# Nanobody variants against cytochrome b5 domain-containing protein 1

Target, cytochrome b5 domain-containing protein 1 (Gnathostomata; possibly a single domain): MSRSRFFTPSEVSSHNTADDLWVSLLGRVLDLSPLAQRHKGDALLLPLLESAGKDISSWFDPDTKDVRSQKN

Starting nanobody binder, numbered sequentially: QVQLVESGGGLVQAGDSLTLSCAASGRVLGIITMGWFRQHPGKEREFVASIFGPDNTKYYADSVKGRFTISRDDVKNMVYLQMNSLKPEDTAVYYCAALALLETRDEYYIDVYWGQGTQVTVSS

A model of the two together, with the target as the first chain:
């Protein structure tokens, strides 16, 4: 869930565990802790867990917001 | 809302191969990861394989490594599971799952979506 107040990268990075999982995305901060709890141990969430406390904007095209894919 | 539809299940003999397909559709900003889970009779769903959309990193459960291969077609929003050297213990309902980004009003959401499942039965 995104939040309305601004957070520094240091504040976001301090929330970097499965029980306290934040990411930033396109100028927003998302608290993914409830999601991680519902899917505890689920490898589907590994990319989020590996990105805990980090910005994930690079996963998406800034114009379309579609997931970026490598050209084949 | 994301809709996932599996296909390709069926009855096969041990040692055979099958390809499962999953089509994703609906209103979503982007699909971060797609994957497969399976549920044996009387047991909880277990992870089988997934693929991370941005760089195609693939993840596999130990029980299927070397036998199953996941792939995707990002143009069609399709994910595939190639299952080789099938064993009776692979008998399960196989579910497609997606980790997707959505936007509602002023908020971004990330959540997991599930298909209805397709039966795979491997006889000895």
């Amino acid at each position: 869930m995104s939040r309305s107040r601004f957070f520094t990268p240091s504040e976001v990075s301090s929330h970097n565990t499965a029980d306290d999982l934040w990411v930033s995305l396109l100028g927003r901060v998302l608290d993914l802790s409830p999601l991680a709890q519902r899917h505890k141990g689920d490898a589907l969430l590994l990319p989020l867990l590996e990105s805990a406390g980090k910005d994930i904007s690079s996963w998406f095209d800034p114009d379309t917001k579609d997931v970026r894919s490598q050209k084949n | 809302q994301v809709q996932l539809v599996e296909s390709g299940g069926g009855l096969v003999q041990a040692g055979d191969s099958l390809t499962l397909s999953c089509a994703a559709s609906g209103r979503v900003l982007g699909i971060i990861t797609m994957g497969w889970f399976r549920q044996h009779p009387g047991k909880e769903r277990e992870f089988v394989a997934s693929i991370f959309g941005p760089d195609n990193t693939k993840y596999y459960a130990d029980s299927v490594k070397g036998r199953f291969t996941i792939s995707r077609d990002d143009v069609k929003n399709m994910v595939y599971l190639q299952m080789n050297s099938l064993k009776p213990e692979d008998t399960a309902v196989y579910y497609c799952a997606a980790l997707a980004l959505l936007e509602t009003r002023d908020e971004y959401y990330i959540d997991v979506y599930w298909g209805q499942g397709t039966q795979v039965t491997v006889s000895s």

All structures and binding changes are computational predictions, not measurements.

## Gly30→Ser + Thr33→Val + Pro54→Tyr

With Gly30→Ser + Thr33→Val + Pro54→Tyr, affinity is predicted to increase. In CDR1, Ser30 meets target Phe60, and Val33 adds target Pro47 to the existing Leu44 contact. In CDR2, Tyr54 keeps target Trp59, trades Val67 for Ser58, Thr64 and Lys65, and hydrogen-bonds to the Thr64 backbone. The broader packing may outweigh a lost hydrogen bond from binder Asp74 to target Ser69. This variant becomes the running best.

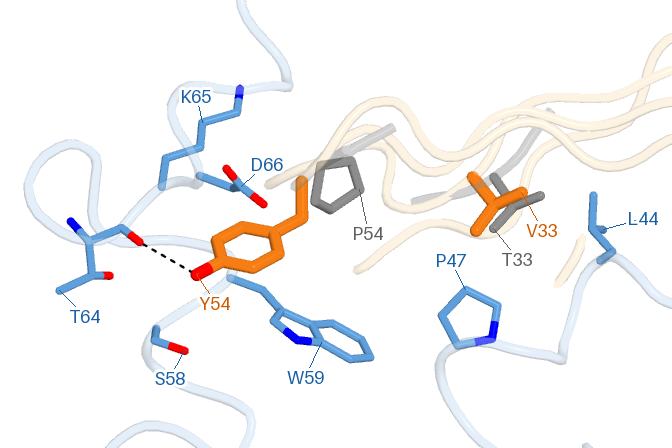
Pro54→Tyr and Thr33→Val near target Leu44, Pro47, Trp59 and Thr64, with old side chains gray, new ones orange and target residues blue. These views use one predicted model apiece and draw its polar contacts as dashes; the text goes by what most predictions agree on, which may be fewer bonds.

## Tyr54→Thr + Asn56→His + Leu99→Tyr

The forecast for Tyr54→Thr + Asn56→His + Leu99→Tyr is a large loss in affinity. No reliable complex emerges. Threonine removes the ring lying against target Trp59, and tyrosine may be too bulky where binder Leu99, in CDR3, meets target Leu44 and Leu48.

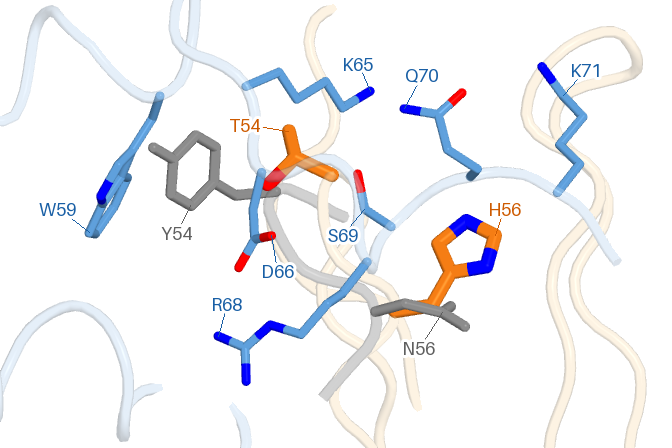
Tyr54→Thr and Asn56→His, overlaid on the earlier pose near target Trp59, Lys65 and Ser69.

## Leu101→Ile + Ile110→Val + Val112→Ile

Leu101→Ile + Ile110→Val + Val112→Ile modifies CDR3, and predicted affinity falls. Binder Ile101 keeps leucine's partners and Ile112 adds target Leu45, but the shorter Val110 misses target Leu30 and Leu48, suggesting an underfilled hydrophobic patch. Binder Ile32 and Tyr54 also lose packing.

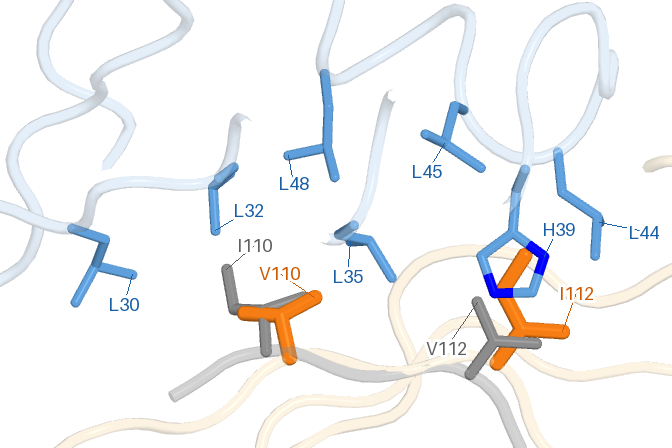
Ile110→Val and Val112→Ile with target Leu30, Leu35, Leu45 and Leu48.

## Gly53→Leu + Tyr54→Val + Leu101→Phe + Asp111→Gly

Given Gly53→Leu + Tyr54→Val + Leu101→Phe + Asp111→Gly, affinity is expected to decrease. Binder Val54 gains a backbone hydrogen bond with target Gln70 but packs only against Trp59, while Gly111 gives up the salt bridge to target Arg38. Gains elsewhere, including binder Phe101 reaching target Leu30 and Ile56, apparently do not compensate.

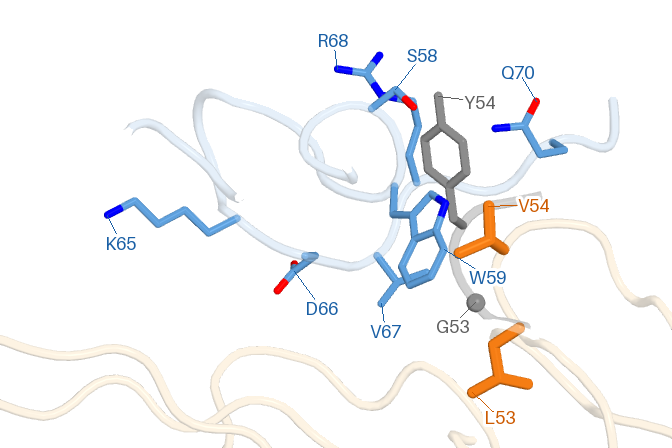
Tyr54→Val and Gly53→Leu with target Ser58, Trp59, Val67 and Gln70.

## Phe52→Tyr + Leu101→Phe + Tyr108→Phe + Asp111→Gly

For Phe52→Tyr + Leu101→Phe + Tyr108→Phe + Asp111→Gly, the prediction is a steep loss in affinity. The binder shifts, and its Tyr52 exchanges packing on target Trp59 for a hydrogen bond to Glu50. Binder Phe108 and Ile110 both lack contact with target Leu30, and the bridge to target Arg38 disappears. Reduced hydrophobic burial is a plausible cause.

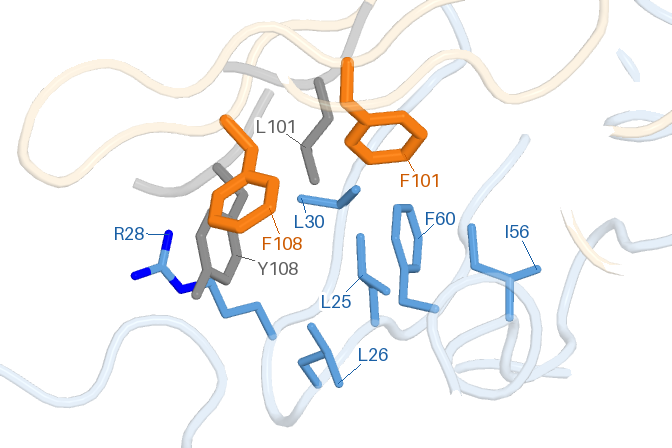
Tyr108→Phe and Leu101→Phe with target Leu25, Arg28, Leu30 and Phe60.

## Ser30→Thr + Phe52→Trp + Val112→Pro

The binder is altered through Ser30→Thr + Phe52→Trp + Val112→Pro, and its computed affinity falls sharply. In a displaced pose, Trp52 lies against target Leu46, Pro47 and Glu50, away from Trp59. Binder Thr30 loses target Phe60, and binder Pro112 loses target Leu44, so each mutation may weaken nonpolar packing.

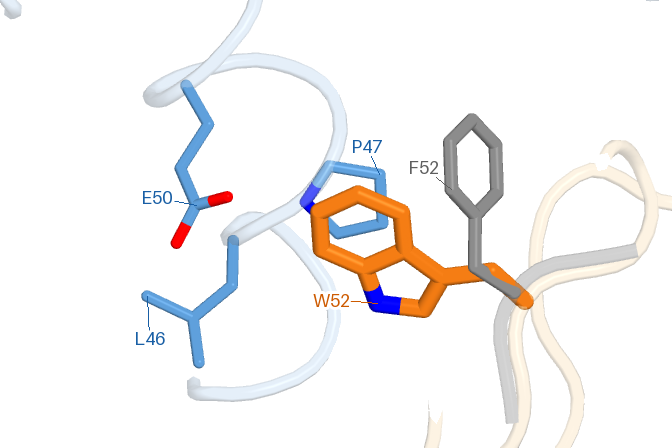
Phe52→Trp near target Leu46, Pro47 and Glu50, with the old binder overlaid on the new pose.

## Ile32→Met + Ser50→Lys + Tyr54→Ser + Leu99→Asp

With Ile32→Met + Ser50→Lys + Tyr54→Ser + Leu99→Asp, affinity is predicted to decrease greatly. The binder cannot be placed with confidence. Its Lys50 and Asp99 would bring charges close to target Leu44, where shedding water is probably costly, and serine cannot reproduce the packing of binder Tyr54.

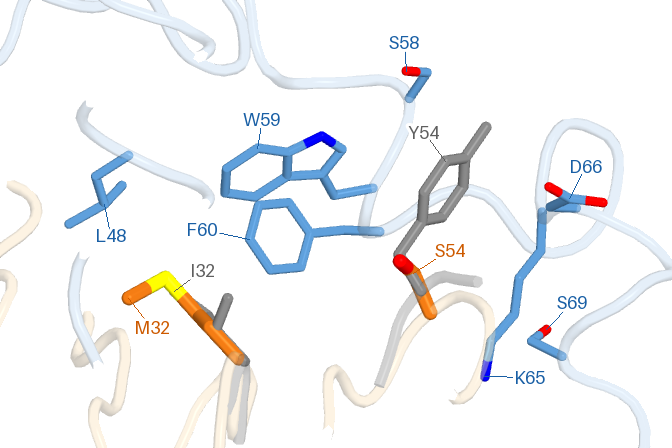
Tyr54→Ser and Ile32→Met, overlaid on the earlier pose near target Ser58, Trp59 and Phe60.

## Asp55→Arg + Leu99→Gly + Leu101→Asn

The expectation for Asp55→Arg + Leu99→Gly + Leu101→Asn is a large loss in affinity. The binding geometry is again unresolved. The replaced binder leucines cover target Leu44, Leu48, Leu25 and Phe60 in the running best, and neither glycine nor polar asparagine seems suited to that surface.

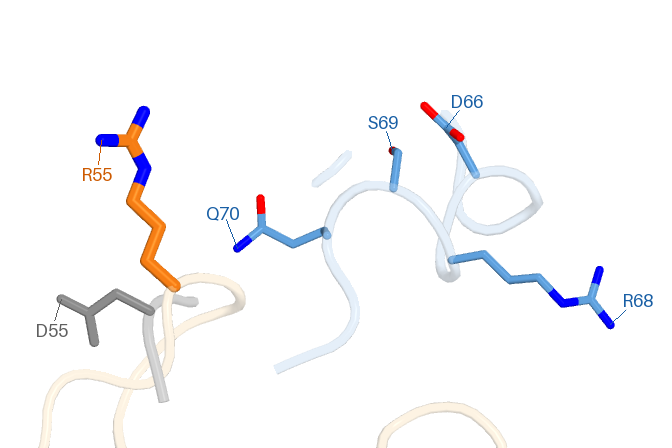
Asp55→Arg with target Asp66, Arg68, Ser69 and Gln70.

## Phe52→Trp + Tyr54→Gln + Asp55→Ala

Phe52→Trp + Tyr54→Gln + Asp55→Ala modifies CDR2, and modelled affinity falls. Binder Trp52 retains target Pro47 and Trp59, whereas Gln54 and Ala55 make no lasting contact. Since binder Asp55 only grazes the target, the missing tyrosine is the likeliest explanation, though it is not isolated.

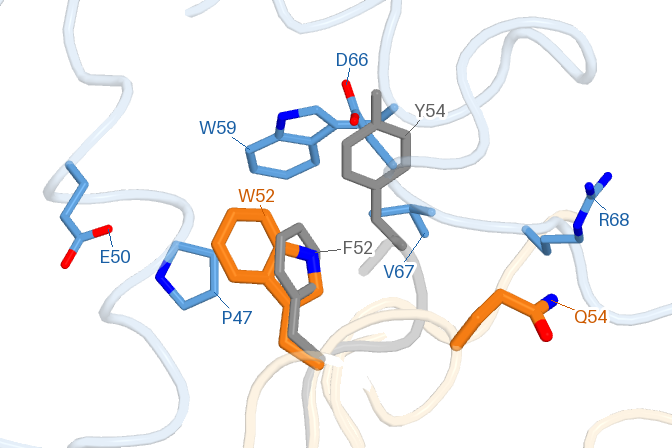
Tyr54→Gln and Phe52→Trp near target Pro47 and Trp59, with the old binder overlaid on the new pose.

## Leu29→Gly

With Leu29→Gly, affinity is expected to increase. Leu29, in CDR1, has no stable partner, whereas glycine forms a backbone-to-backbone hydrogen bond with target Val67. Its flexibility may let the loop adopt the necessary shape. Binder Tyr54 moves from target Thr64 and Lys65 to Gln70, binder Tyr108 picks up target Lys65, and binder Ser30 leaves target Phe60. The mutation is carried forward.

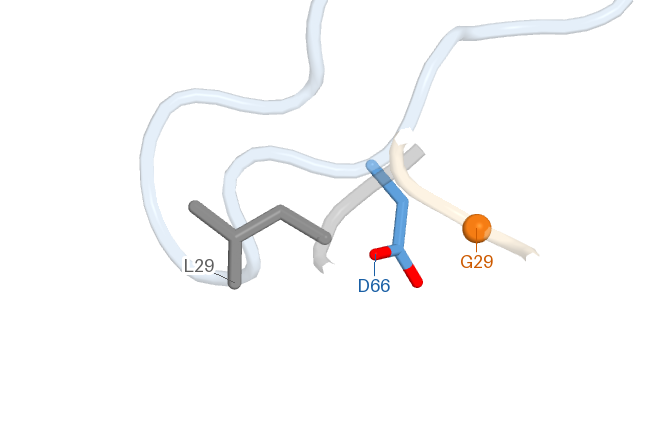
Leu29→Gly near target Asp66, with the old binder overlaid on the new pose.

## Phe52→Tyr + Asp55→Asn + Glu107→Asp + Tyr108→Phe

The forecast for Phe52→Tyr + Asp55→Asn + Glu107→Asp + Tyr108→Phe is a loss in affinity against the new running best. Once more, binder Tyr52 loses target Trp59 and binder Phe108 loses target Leu30. A new salt bridge from binder Asp107 to target Arg28 appears insufficient to offset this.

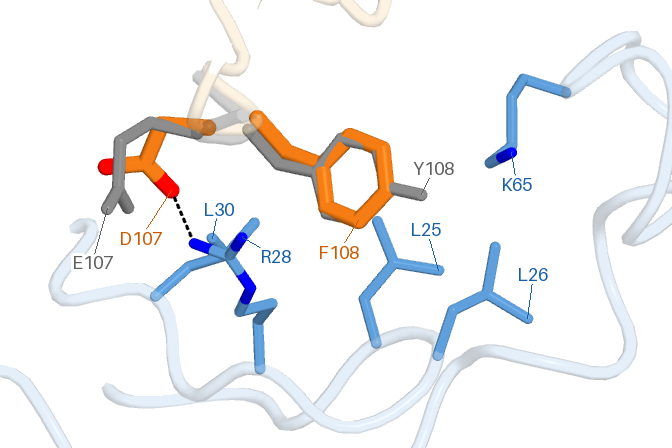
Tyr108→Phe and Glu107→Asp with target Leu25, Arg28 and Leu30.

## Tyr54→Phe + Leu101→Tyr + Ile110→Tyr

The binder is changed through Tyr54→Phe + Leu101→Tyr + Ile110→Tyr, and predicted affinity falls steeply. No dependable arrangement is found. The new tyrosines may crowd the target surface around Leu25 and Leu30, although the hydroxyl removed at binder position 54 could also matter.

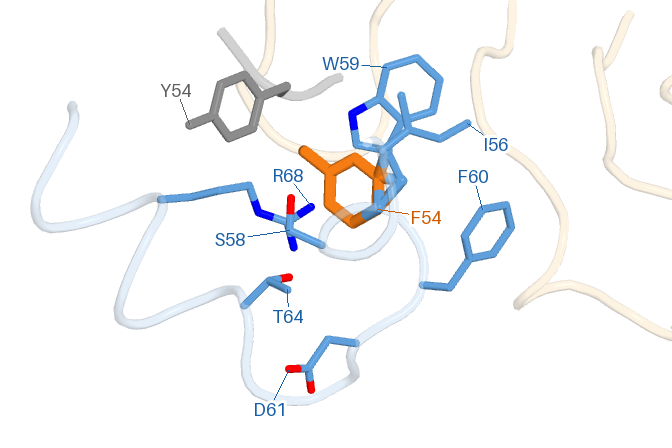
Tyr54→Phe with target Ser58, Trp59 and Arg68.

## Met34→Val + Gly53→Pro + Tyr108→Leu + Val112→Tyr

Given Met34→Val + Gly53→Pro + Tyr108→Leu + Val112→Tyr, affinity is predicted to increase. Binder Tyr112 keeps target His39 and Leu44, adds Leu35 and Leu45, and hydrogen-bonds to Asp42; a ring with a polar tip seems to suit this mixed surface. Binder Pro53 forms a backbone hydrogen bond with target Gln70, while binder Asn56 and Arg72 also engage the target's C-terminal loop. Binder Leu108 loses target Leu26 but retains Leu30, and binder position 34 remains peripheral. The mutations enter the running best together, their separate effects unresolved.

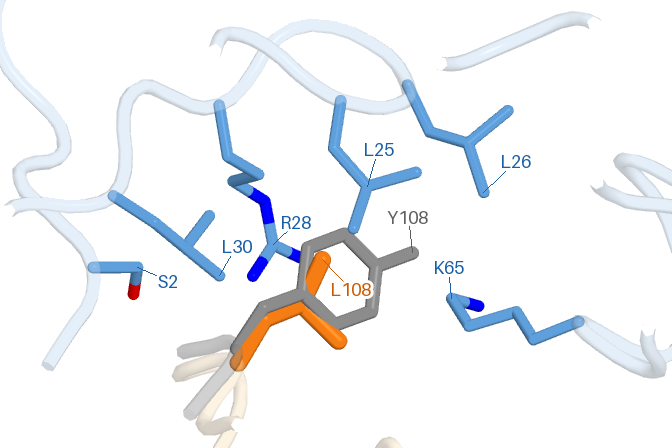
Tyr108→Leu with target Leu25, Arg28, Leu30 and Lys65.

## Val34→Met + Tyr54→Arg + Asp55→Asn

For Val34→Met + Tyr54→Arg + Asp55→Asn, the prediction is a loss in affinity. Binder Arg54 keeps target Trp59 but loses Ser58 and Arg68, whose positive charge may repel it. Binder Pro53 and Asn56 also lose their hydrogen bonds to target Gln70 and Asn72, suggesting a wider loosening of CDR2.

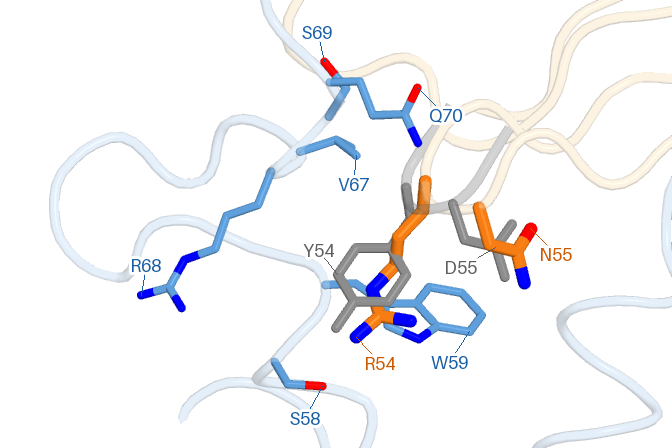
Tyr54→Arg and Asp55→Asn with target Ser58, Trp59, Arg68 and Gln70.

## Ile32→Trp + Pro53→Asn + Tyr112→Asn

Ile32→Trp + Pro53→Asn + Tyr112→Asn modifies every CDR, and computed affinity falls sharply. Binder Asn112 hydrogen-bonds to target Arg38 but replaces none of the tyrosine's packing, and binder Asn53 lacks proline's backbone bond to target Gln70. These losses probably outweigh the added reach of binder Trp32 to target Leu48 and Val67.

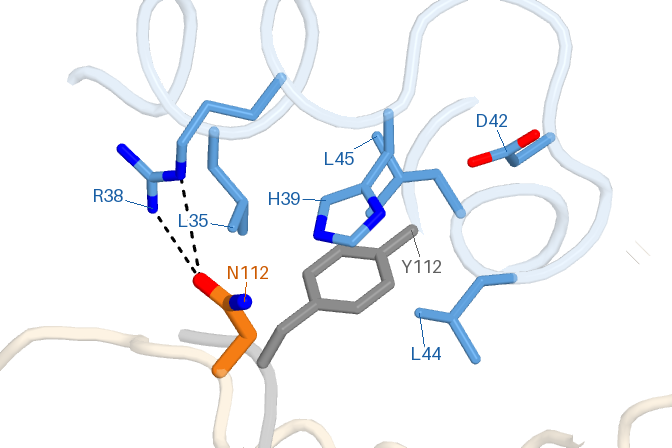
Tyr112→Asn with target Leu35, Arg38, His39, Asp42 and Leu44.

## Tyr59→Leu

With Tyr59→Leu, affinity is expected to stay about the same. This CDR2 position keeps target Leu46 and releases Pro47, while binder Leu99 gains target Leu35. The ring seems dispensable, perhaps because binder Val33 and Phe52 also cover target Pro47. The running best retains tyrosine.

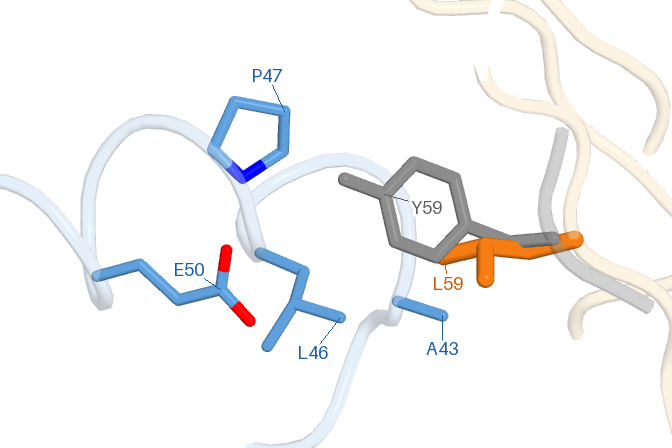
Tyr59→Leu with target Ala43, Leu46, Pro47 and Glu50.

## Tyr109→Arg

The forecast for Tyr109→Arg is no real difference in affinity. Either side chain at this CDR3 position merely brushes target Leu30, with arginine also grazing Met1. The salt bridge from binder Asp111 to target Arg38 disappears, suggesting that it contributes little here. The mutation is not kept.

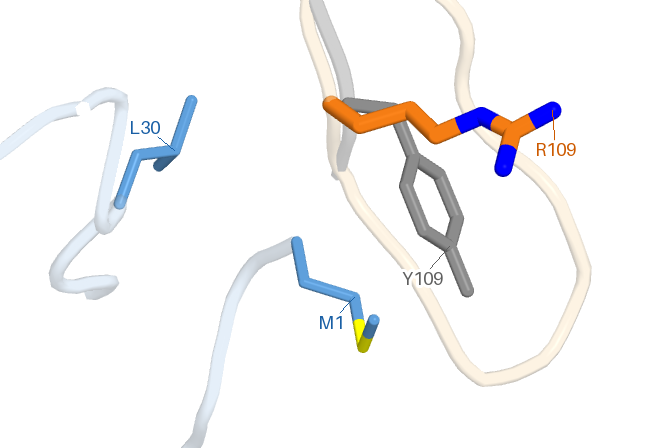
Tyr109→Arg with target Met1 and Leu30.

## Asn56→Leu

Asn56→Leu alters CDR2, and predicted affinity holds steady. Leucine preserves packing against target Gln70 but loses the hydrogen bond to target Asn72, which may be worth little in competition with water. The running best is unchanged.

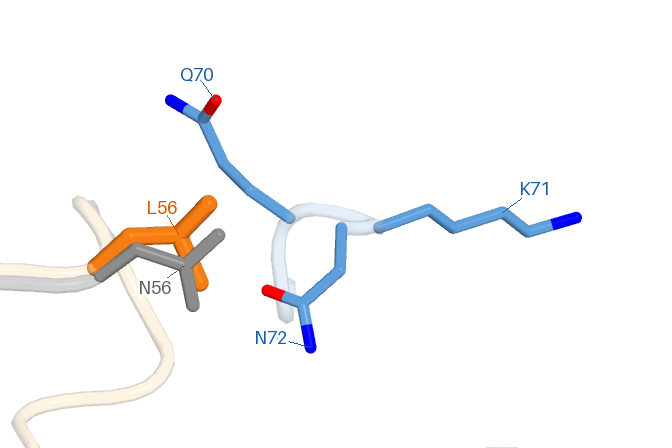
Asn56→Leu with target Gln70, Lys71 and Asn72.

## Overall best design and target preferences

The overall best carries Leu29→Gly + Gly30→Ser + Thr33→Val + Met34→Val + Gly53→Pro + Pro54→Tyr + Tyr108→Leu + Val112→Tyr. Its interface is confidently modelled, and its predicted binding is far better than that of the starting design.

Final sequence: QVQLVESGGGLVQAGDSLTLSCAASGRVGSIIVVGWFRQHPGKEREFVASIFPYDNTKYYADSVKGRFTISRDDVKNMVYLQMNSLKPEDTAVYYCAALALLETRDELYIDYYWGQGTQVTVSS

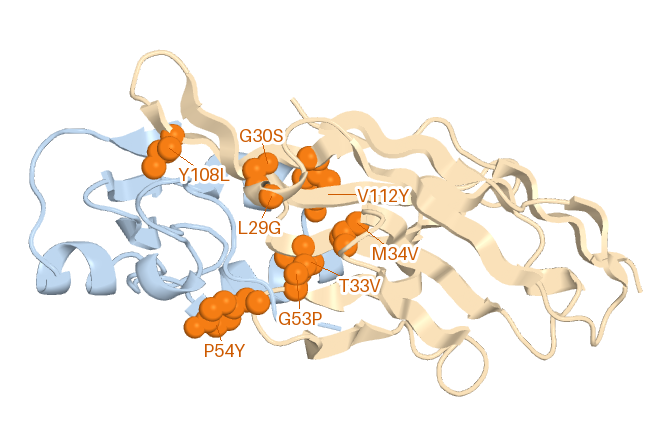
The final complex, with the target pale blue, the binder pale orange and side chains that differ from the start as orange spheres.

The predictions favor close hydrophobic coverage of the target's leucine-rich surface, although most positions are tested only in combination. In the binder's CDR3, this means aliphatic Leu99, Leu101, Leu108 and Ile110, with Tyr112 supplying both packing and a hydrogen bond. Around target Pro47, Trp59 and Phe60, they favor nonpolar Ile32 and Val33 and aromatic Phe52 and Tyr54 on the binder. Binder Gly29 and Pro53 add backbone hydrogen bonds to the target's C-terminal loop, while binder positions 56, 59 and 109 each tolerate the mutation tested alone.

The predictions disfavor variants that replace binder Tyr54, put a charge, glycine or ring at position 99, shrink or enlarge Ile110, or place proline or asparagine at position 112. They also weigh against giving up hydrophobic packing in exchange for an extra salt bridge or side-chain hydrogen bond.